Replacements in a nanobody designed against tellurite methyltransferase

The starting design is a nanobody that rests its CDR2 and CDR3 loops and part of its framework against a tellurite methyltransferase from Alphaproteobacteria, around a short helix and the neighbouring loops and strands. Every structure here is modelled, and every verdict on binding is a prediction drawn from the modelled interface, not a measurement.

Target sequence: MTEALPYRSTPVFDQDTLPAALRTRHNTKAGVWGVIRVLEGELKLTYLAPPSELLLTPATPGLIEPQQPHFVTPMGKVAMRVDFYDQPLPLLRSLPPSPEQVEGSKNP

Starting nanobody: QLQLVESGGGLVQAGGSMRLSCAASGSIRDYAMGWHRQAPGKQRELVAAIGDDITDYDDSVKGRFTISRDNTKNTVYLQMNSLKVEDTAVYYCARDDDDYGLHIYWGQGTQVTVSS

Co-folded model of the target and the binder:
Amino acid sequence: MTEALPYRSTPVFDQDTLPAALRTRHNTKAGVWGVIRVLEGELKLTYLAPPSELLLTPATPGLIEPQQPHFVTPMGKVAMRVDFYDQPLPLLRSLPPSPEQVEGSKNP
Amino acid sequence: QLQLVESGGGLVQAGGSMRLSCAASGSIRDYAMGWHRQAPGKQRELVAAIGDDITDYDDSVKGRFTISRDNTKNTVYLQMNSLKVEDTAVYYCARDDDDYGLHIYWGQGTQVTVSS
């Protein structure tokens, strides 16, 4: 049995080094799933279609489906990264899925 | 290669105002743009971000700074009001090409010095 690994990851960002794009509306490319991992602190994840919010913590990662528009807002001091996958997250079983994300997914 | 050229920096008294401009040699349409700053001995920090319809700001500048863009002129602006000595830094314009900070074009920076 082989655990899925991200094919790419961002550096670790903090509340000061977060890139401008992460703070404004953006999405992954077609065929790219993302997992926002909080290493320290709290990060608010805002989905835009449909609108919703989720507070991310080290225990609660953010699940991003291909082309799903979103942005993040640091809630004070934070350390985070994004892991990228080229396969659907439920098939990878590398993270606990969010119930809302799994049932609302546009990806087959 | 994309070039970003900042202008408008200089010396200003605390409480004053200054407007920075960032002229891009290519299109900025559909790219997130940002202003970052780096004070001596500190890491570069995001000051303001602008996408298509969403702006965001570092808490230390909210209510004082305004980012804006003109896609037809390929230019981004930072209006800085009520300047404080702690705003002293080199200010950099950035275009984020991959939306996750993995490929960022940077300007060379413009110095802003706020005197008491």

Numbering runs sequentially along each chain and follows no antibody scheme. The target helix presents A20 and A21 to nanobody A32, L46, A49 and D96. In CDR2, D53 and D56 form salt bridges with target R25 and R23 respectively. In CDR3, Y100 lies among target L22, H26, T28, V82 and F84 and hydrogen-bonds to H70, while nanobody L102 leans on target R8 and T10. Framework Q43 hydrogen-bonds to target D14, and framework L46 pairs its backbone with that of target D16, which also sits near the like charges of nanobody E45 and D58.

Each round alters the nanobody and is compared with the parent sequence, the best design up to that point.

Round 1 makes the replacements A32→I/D52→T, which are predicted to be very harmful. A32, in CDR1, rests against target A21, whereas D52, in CDR2, has no consistent partner. The variant cannot be placed reliably on the target. A branched isoleucine may crowd the helix, though the two effects are not separated.

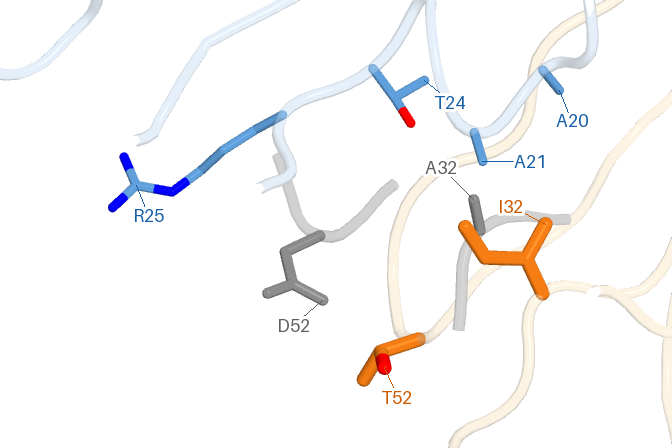
A32→I/D52→T near target A20, A21, T24 and R25, with old side chains in gray, new ones in orange and target residues in blue. Dashes in these pictures mark polar contacts in a single prediction; the description keeps to bonds found in a majority of the models.

Round 2 tries I54→F/G101→V, and the pair is predicted to diminish binding sharply. In the parent sequence, CDR2 I54 fits against target T24, R25 and F71, and CDR3 G101 grazes target P19. No dependable binding arrangement emerges afterwards. Both replacements add bulk, and losing glycine also restricts the backbone, so either could be responsible.

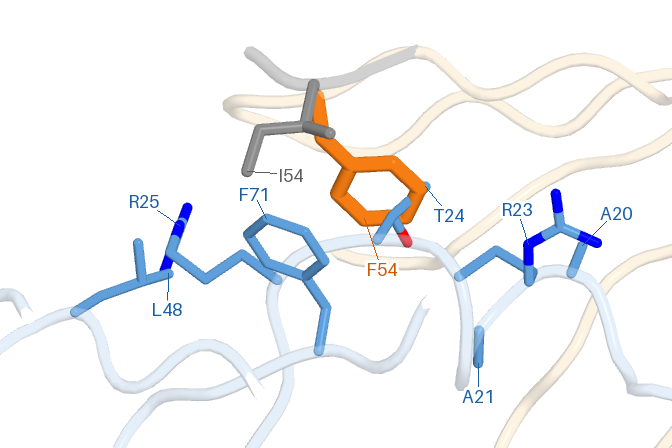
I54→F overlaid on the earlier design's pose, with target T24, R25 and F71.

In round 3, A49→L/I104→F is predicted to be strongly harmful. CDR2 A49 meets target A20, and CDR3 I104 only brushes target P19. With the larger side chains the nanobody's position becomes uncertain, perhaps because they hold it away from the helix.

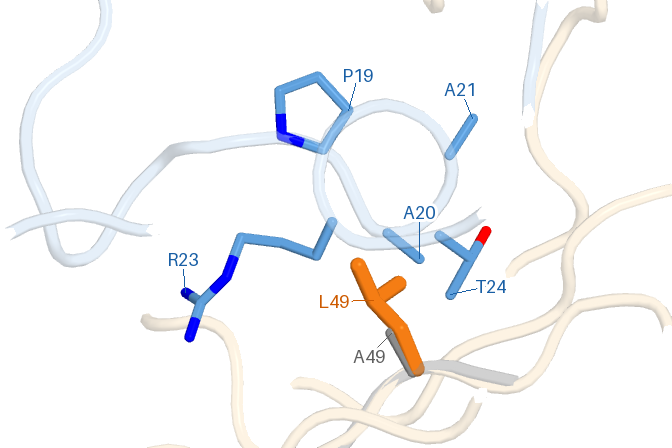
A49→L overlaid on the earlier design's pose, near target A20, A21 and R23.

Round 4 brings G51→Y/D99→E, predicted to diminish binding greatly. CDR2 G51 lies just within reach of target T24, while CDR3 D99 touches target A21 and H26. The variant yields no trustworthy complex. Glycine to tyrosine is much the bigger change, but this round alone cannot assign the loss.

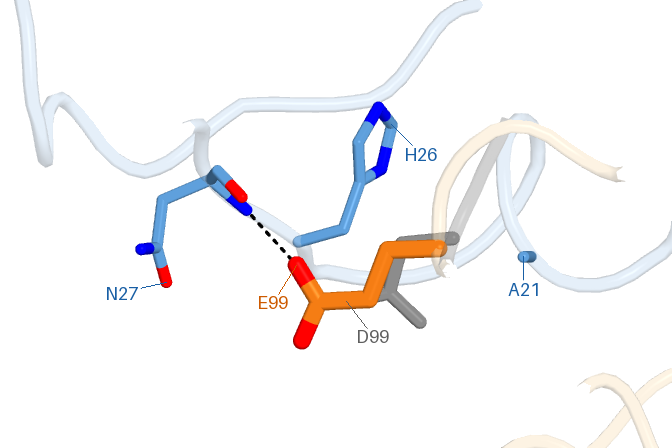
D99→E beside target A21, H26 and N27.

Round 5 tests G34→E, which is predicted to be very harmful. This CDR1 glycine skims target A20, and the glutamate variant finds no settled placement. A long, charged side chain probably has neither room nor a compensating charge beside that alanine.

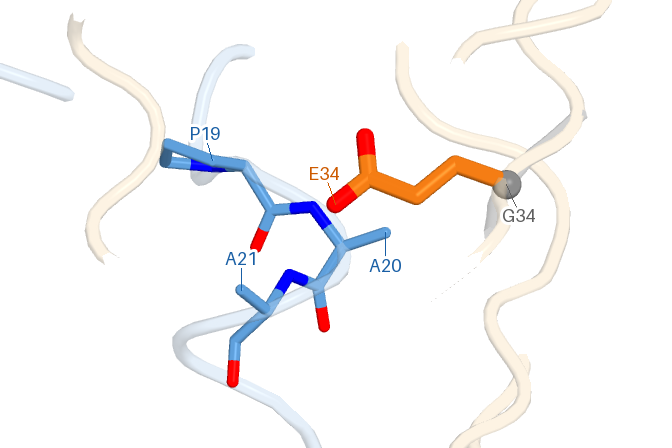
G34→E overlaid on the earlier design's pose, with target P19, A20 and A21.

For round 6 the replacements are R29→S/D96→E, and they are predicted to be harmful, though less severely than the preceding ones. CDR1 R29 makes no lasting contact, while CDR3 D96 sits against target A21. The new complex is too uncertain to read. Glutamate keeps the charge at position 96, so its extra length may matter, but an indirect effect of losing the arginine is also possible.

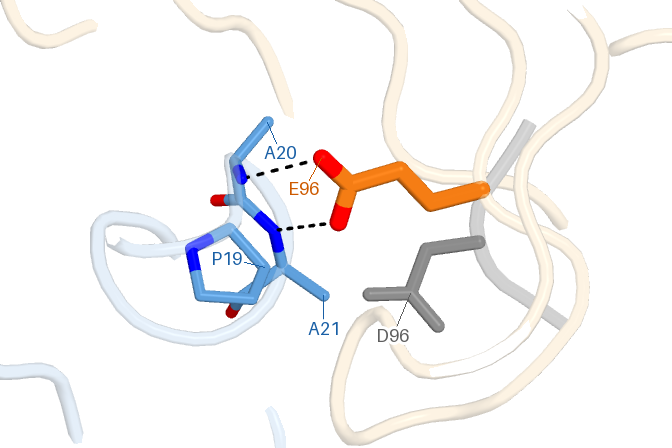
D96→E near target P19, A20 and A21.

Round 7 introduces D52→K/D56→F in CDR2, a pair predicted to boost binding greatly. Position 56 gives up its salt bridge to target R23, but the phenylalanine still lies against that arginine. K52, like the aspartate before it, has no regular partner. Elsewhere, nanobody Y100 gains contact with target N27, and both Y100 and L102 reach target P108.

An aromatic ring suits arginine's flat, charged end and its aliphatic stem, and costs less to remove from water than a carboxylate does. That is a plausible explanation, although K52 could contribute by changing the charge of an acidic loop. Both replacements enter the parent sequence.

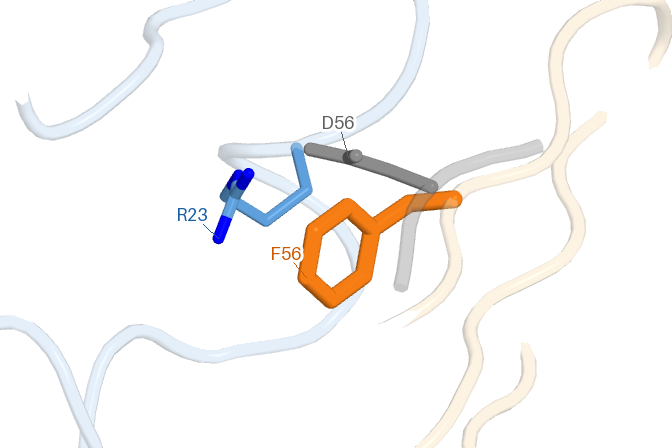
D56→F beside target R23.

In round 8, D99→T is predicted to diminish binding. The aspartate's contacts with target A21 and H26 give way to one with target N107. Nanobody Y100 gains a hydrogen bond to the backbone of target T28 and settles against target H70, but nanobody L102 loses target T10. The new contacts apparently do not make up for the old.

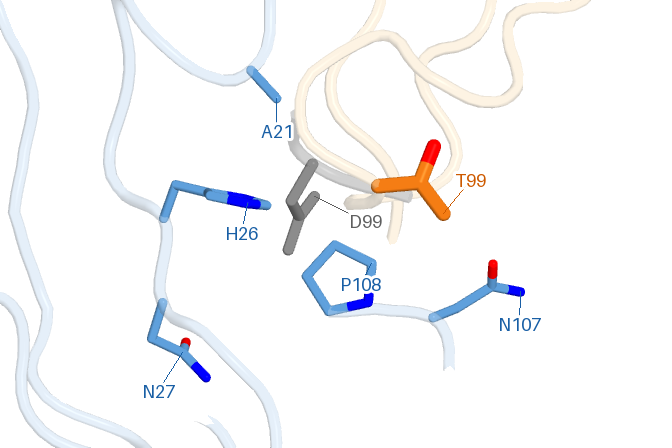
D99→T with target A21, H26, N27, N107 and P108.

Round 9 makes the replacement D96→Y, predicted to be strongly harmful. The aspartate lies against target A21 near the start of the helix, and with tyrosine there is no reliable bound arrangement. The ring may be too large, and it also removes a negative charge of the kind that helix starts often favor.

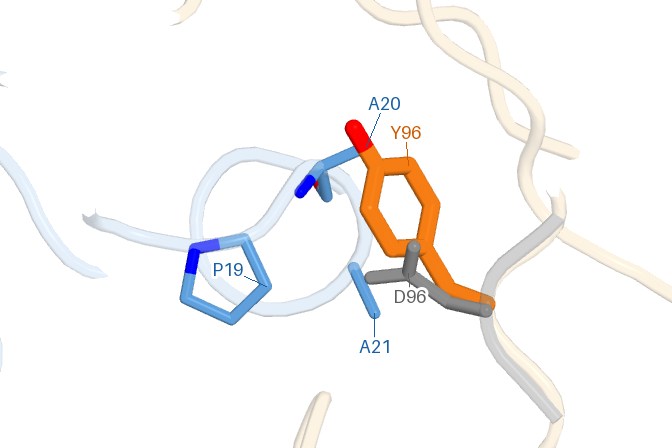
D96→Y overlaid on the earlier design's pose, with target P19, A20 and A21.

Round 10 combines G51→L/D96→I, which is predicted to diminish binding steeply. The parent sequence has a glancing contact with target T24 at position 51 and a closer one with target A21 at position 96, while the variant's contacts cannot be established. Hydrophobic bulk could be unwelcome at either site.

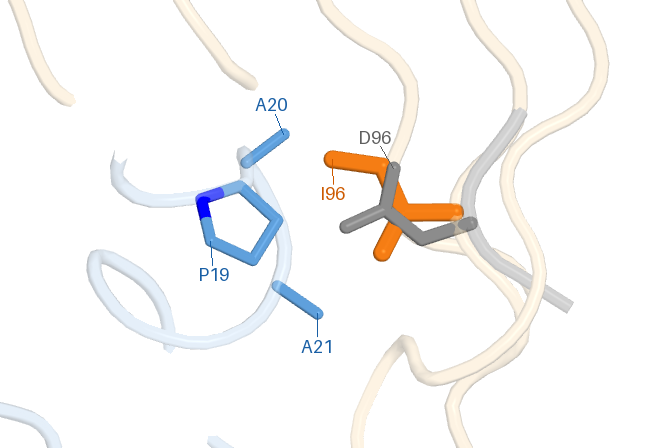
D96→I overlaid on the earlier design's pose, near target P19, A20 and A21.

With D53→E/Y100→F, round 11 is predicted to be very harmful. Nanobody D53 pairs with target R25, and nanobody Y100 is surrounded by target L22, H26, N27, T28, V82, F84 and P108, with a hydrogen bond to H70. The variant has no convincing placement. Phenylalanine lacks the tyrosine's hydrogen-bonding hydroxyl, but the longer acid at position 53 could equally account for the result.

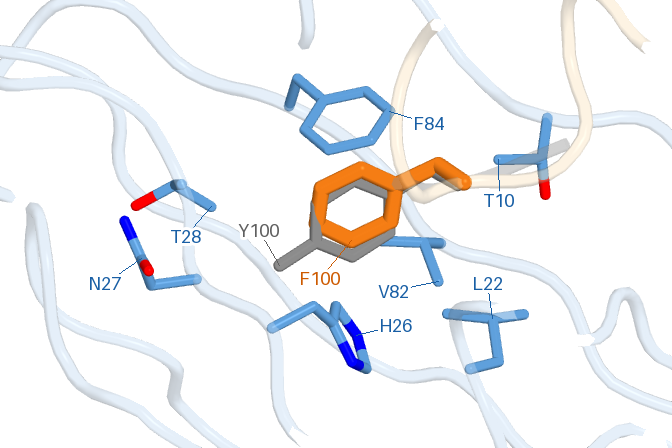
Y100→F among target L22, H26, T28, V82 and F84.

Round 12 tries F56→Y/Y100→L, predicted to diminish binding markedly. Beforehand, F56 lies on target R23 and Y100 fills its broad site, and afterwards the complex is poorly defined. Leucine loses both ring and hydroxyl, which makes it the likelier cause, though the hydroxyl added at position 56 is not tested separately.

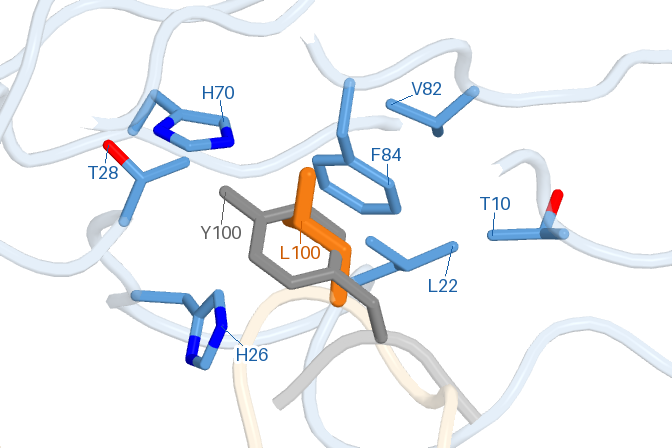
Y100→L among target L22, H26, H70, V82 and F84.

In round 13, D99→E alone is predicted to be helpful. The glutamate stays against target H26, leaves target A21 and forms a hydrogen bond to the backbone of target N27. Neighbouring Y100 on the nanobody also comes to rest against target H70. The extra methylene seems to let the carboxylate reach a backbone partner that neither aspartate nor threonine engages. E99 joins the parent sequence, and suspicion for round 4 shifts toward G51→Y, although the background differs.

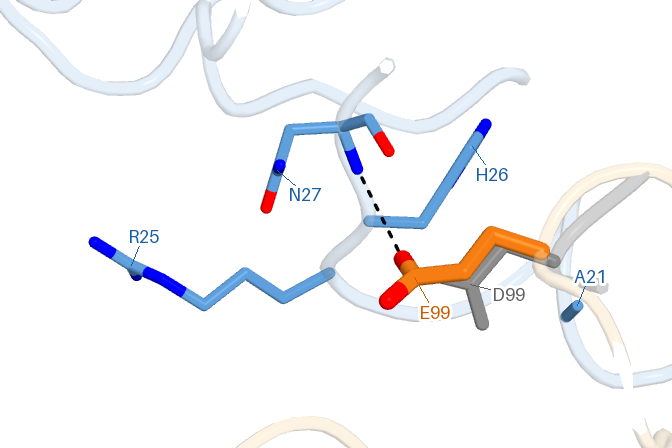
D99→E with target A21, R25, H26 and N27.

Round 14 tests D96→F, which is predicted to be severely harmful. In the current parent sequence, D96 touches target A20 and A21 and hydrogen-bonds to the backbone of both. A phenylalanine side chain cannot make those bonds, and the variant cannot be positioned with confidence. A short acid fitted to the start of the helix would be consistent with the losses in the glutamate, tyrosine and isoleucine variants too.

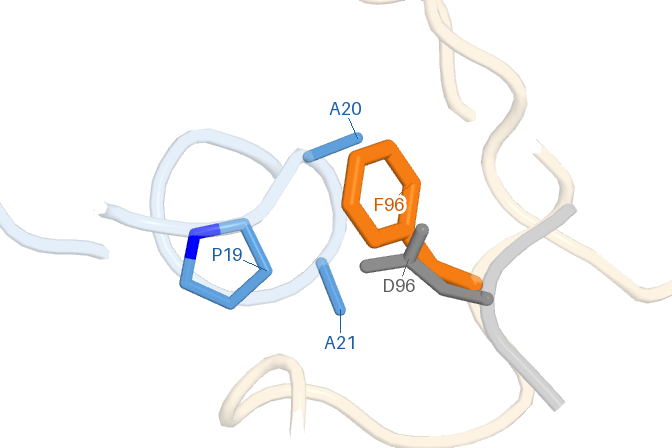
D96→F overlaid on the earlier design's pose, with target P19, A20 and A21.

Round 15 takes G51→Y on its own, and it is predicted to diminish binding greatly. Glycine only just meets target T24, and tyrosine leaves no credible complex. This replacement is enough for a large loss without a second change, probably because the position needs glycine's small size or backbone freedom.

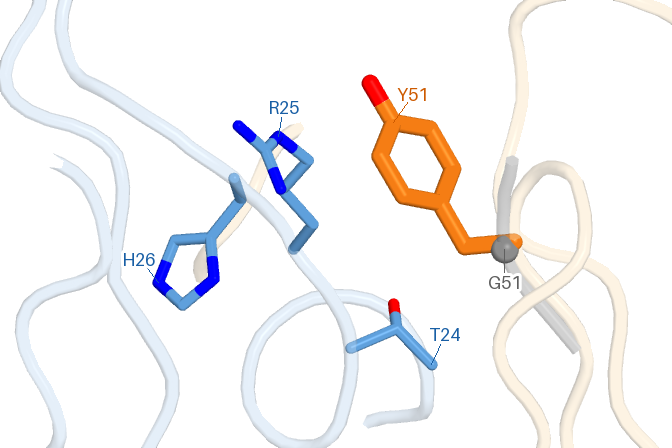
G51→Y overlaid on the earlier design's pose, near target T24, R25 and H26.

In round 16, D53→E alone is predicted to be very harmful. The glutamate keeps the salt bridge to target R25 and adds close contact with it, so the contacts do not explain the loss. The result does mean that round 11 cannot be blamed specifically on Y100→F.

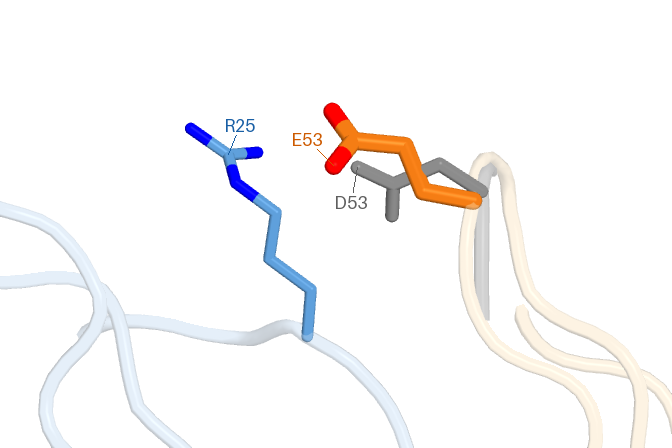
D53→E beside target R25.

The best design is the one from round 13, carrying D52→K/D56→F/D99→E. Its interface is modelled with confidence, and it is predicted to bind far better than the starting design.

Final nanobody: QLQLVESGGGLVQAGGSMRLSCAASGSIRDYAMGWHRQAPGKQRELVAAIGKDITFYDDSVKGRFTISRDNTKNTVYLQMNSLKVEDTAVYYCARDDDEYGLHIYWGQGTQVTVSS

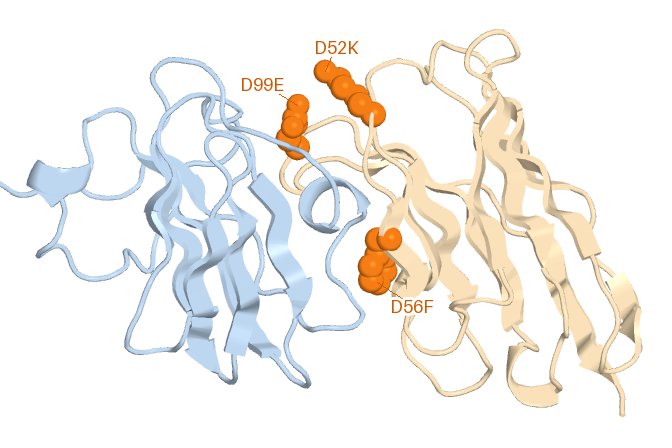
The whole final complex, with the target in pale blue, the nanobody in pale orange and the side chains that differ from the start as orange spheres.

For this target, the predictions favor a binder that stays compact where it meets the helix and the adjoining loop. That means keeping nanobody A32, G34, A49 and G51 small, with the clearest evidence for the two glycines, which are each changed alone. They also favor acids of particular lengths: aspartate at 96 for the backbone of target A20 and A21, aspartate at 53 for target R25, and glutamate at 99 for target H26 and the backbone of N27.

Larger side chains belong around that close-fitting centre. The favored design has F56 against target R23, introduced together with K52, and Y100 in the site lined by target L22, H26, H70, V82 and F84. Nanobody I54 covers target T24, R25 and F71, and nanobody L102 covers target R8, T10 and P108. The case for these last three nanobody residues rests mainly on their modelled contacts, since none is changed alone. The predictions argue against adding bulk opposite the helix, using threonine at 99, or treating aspartate and glutamate as interchangeable.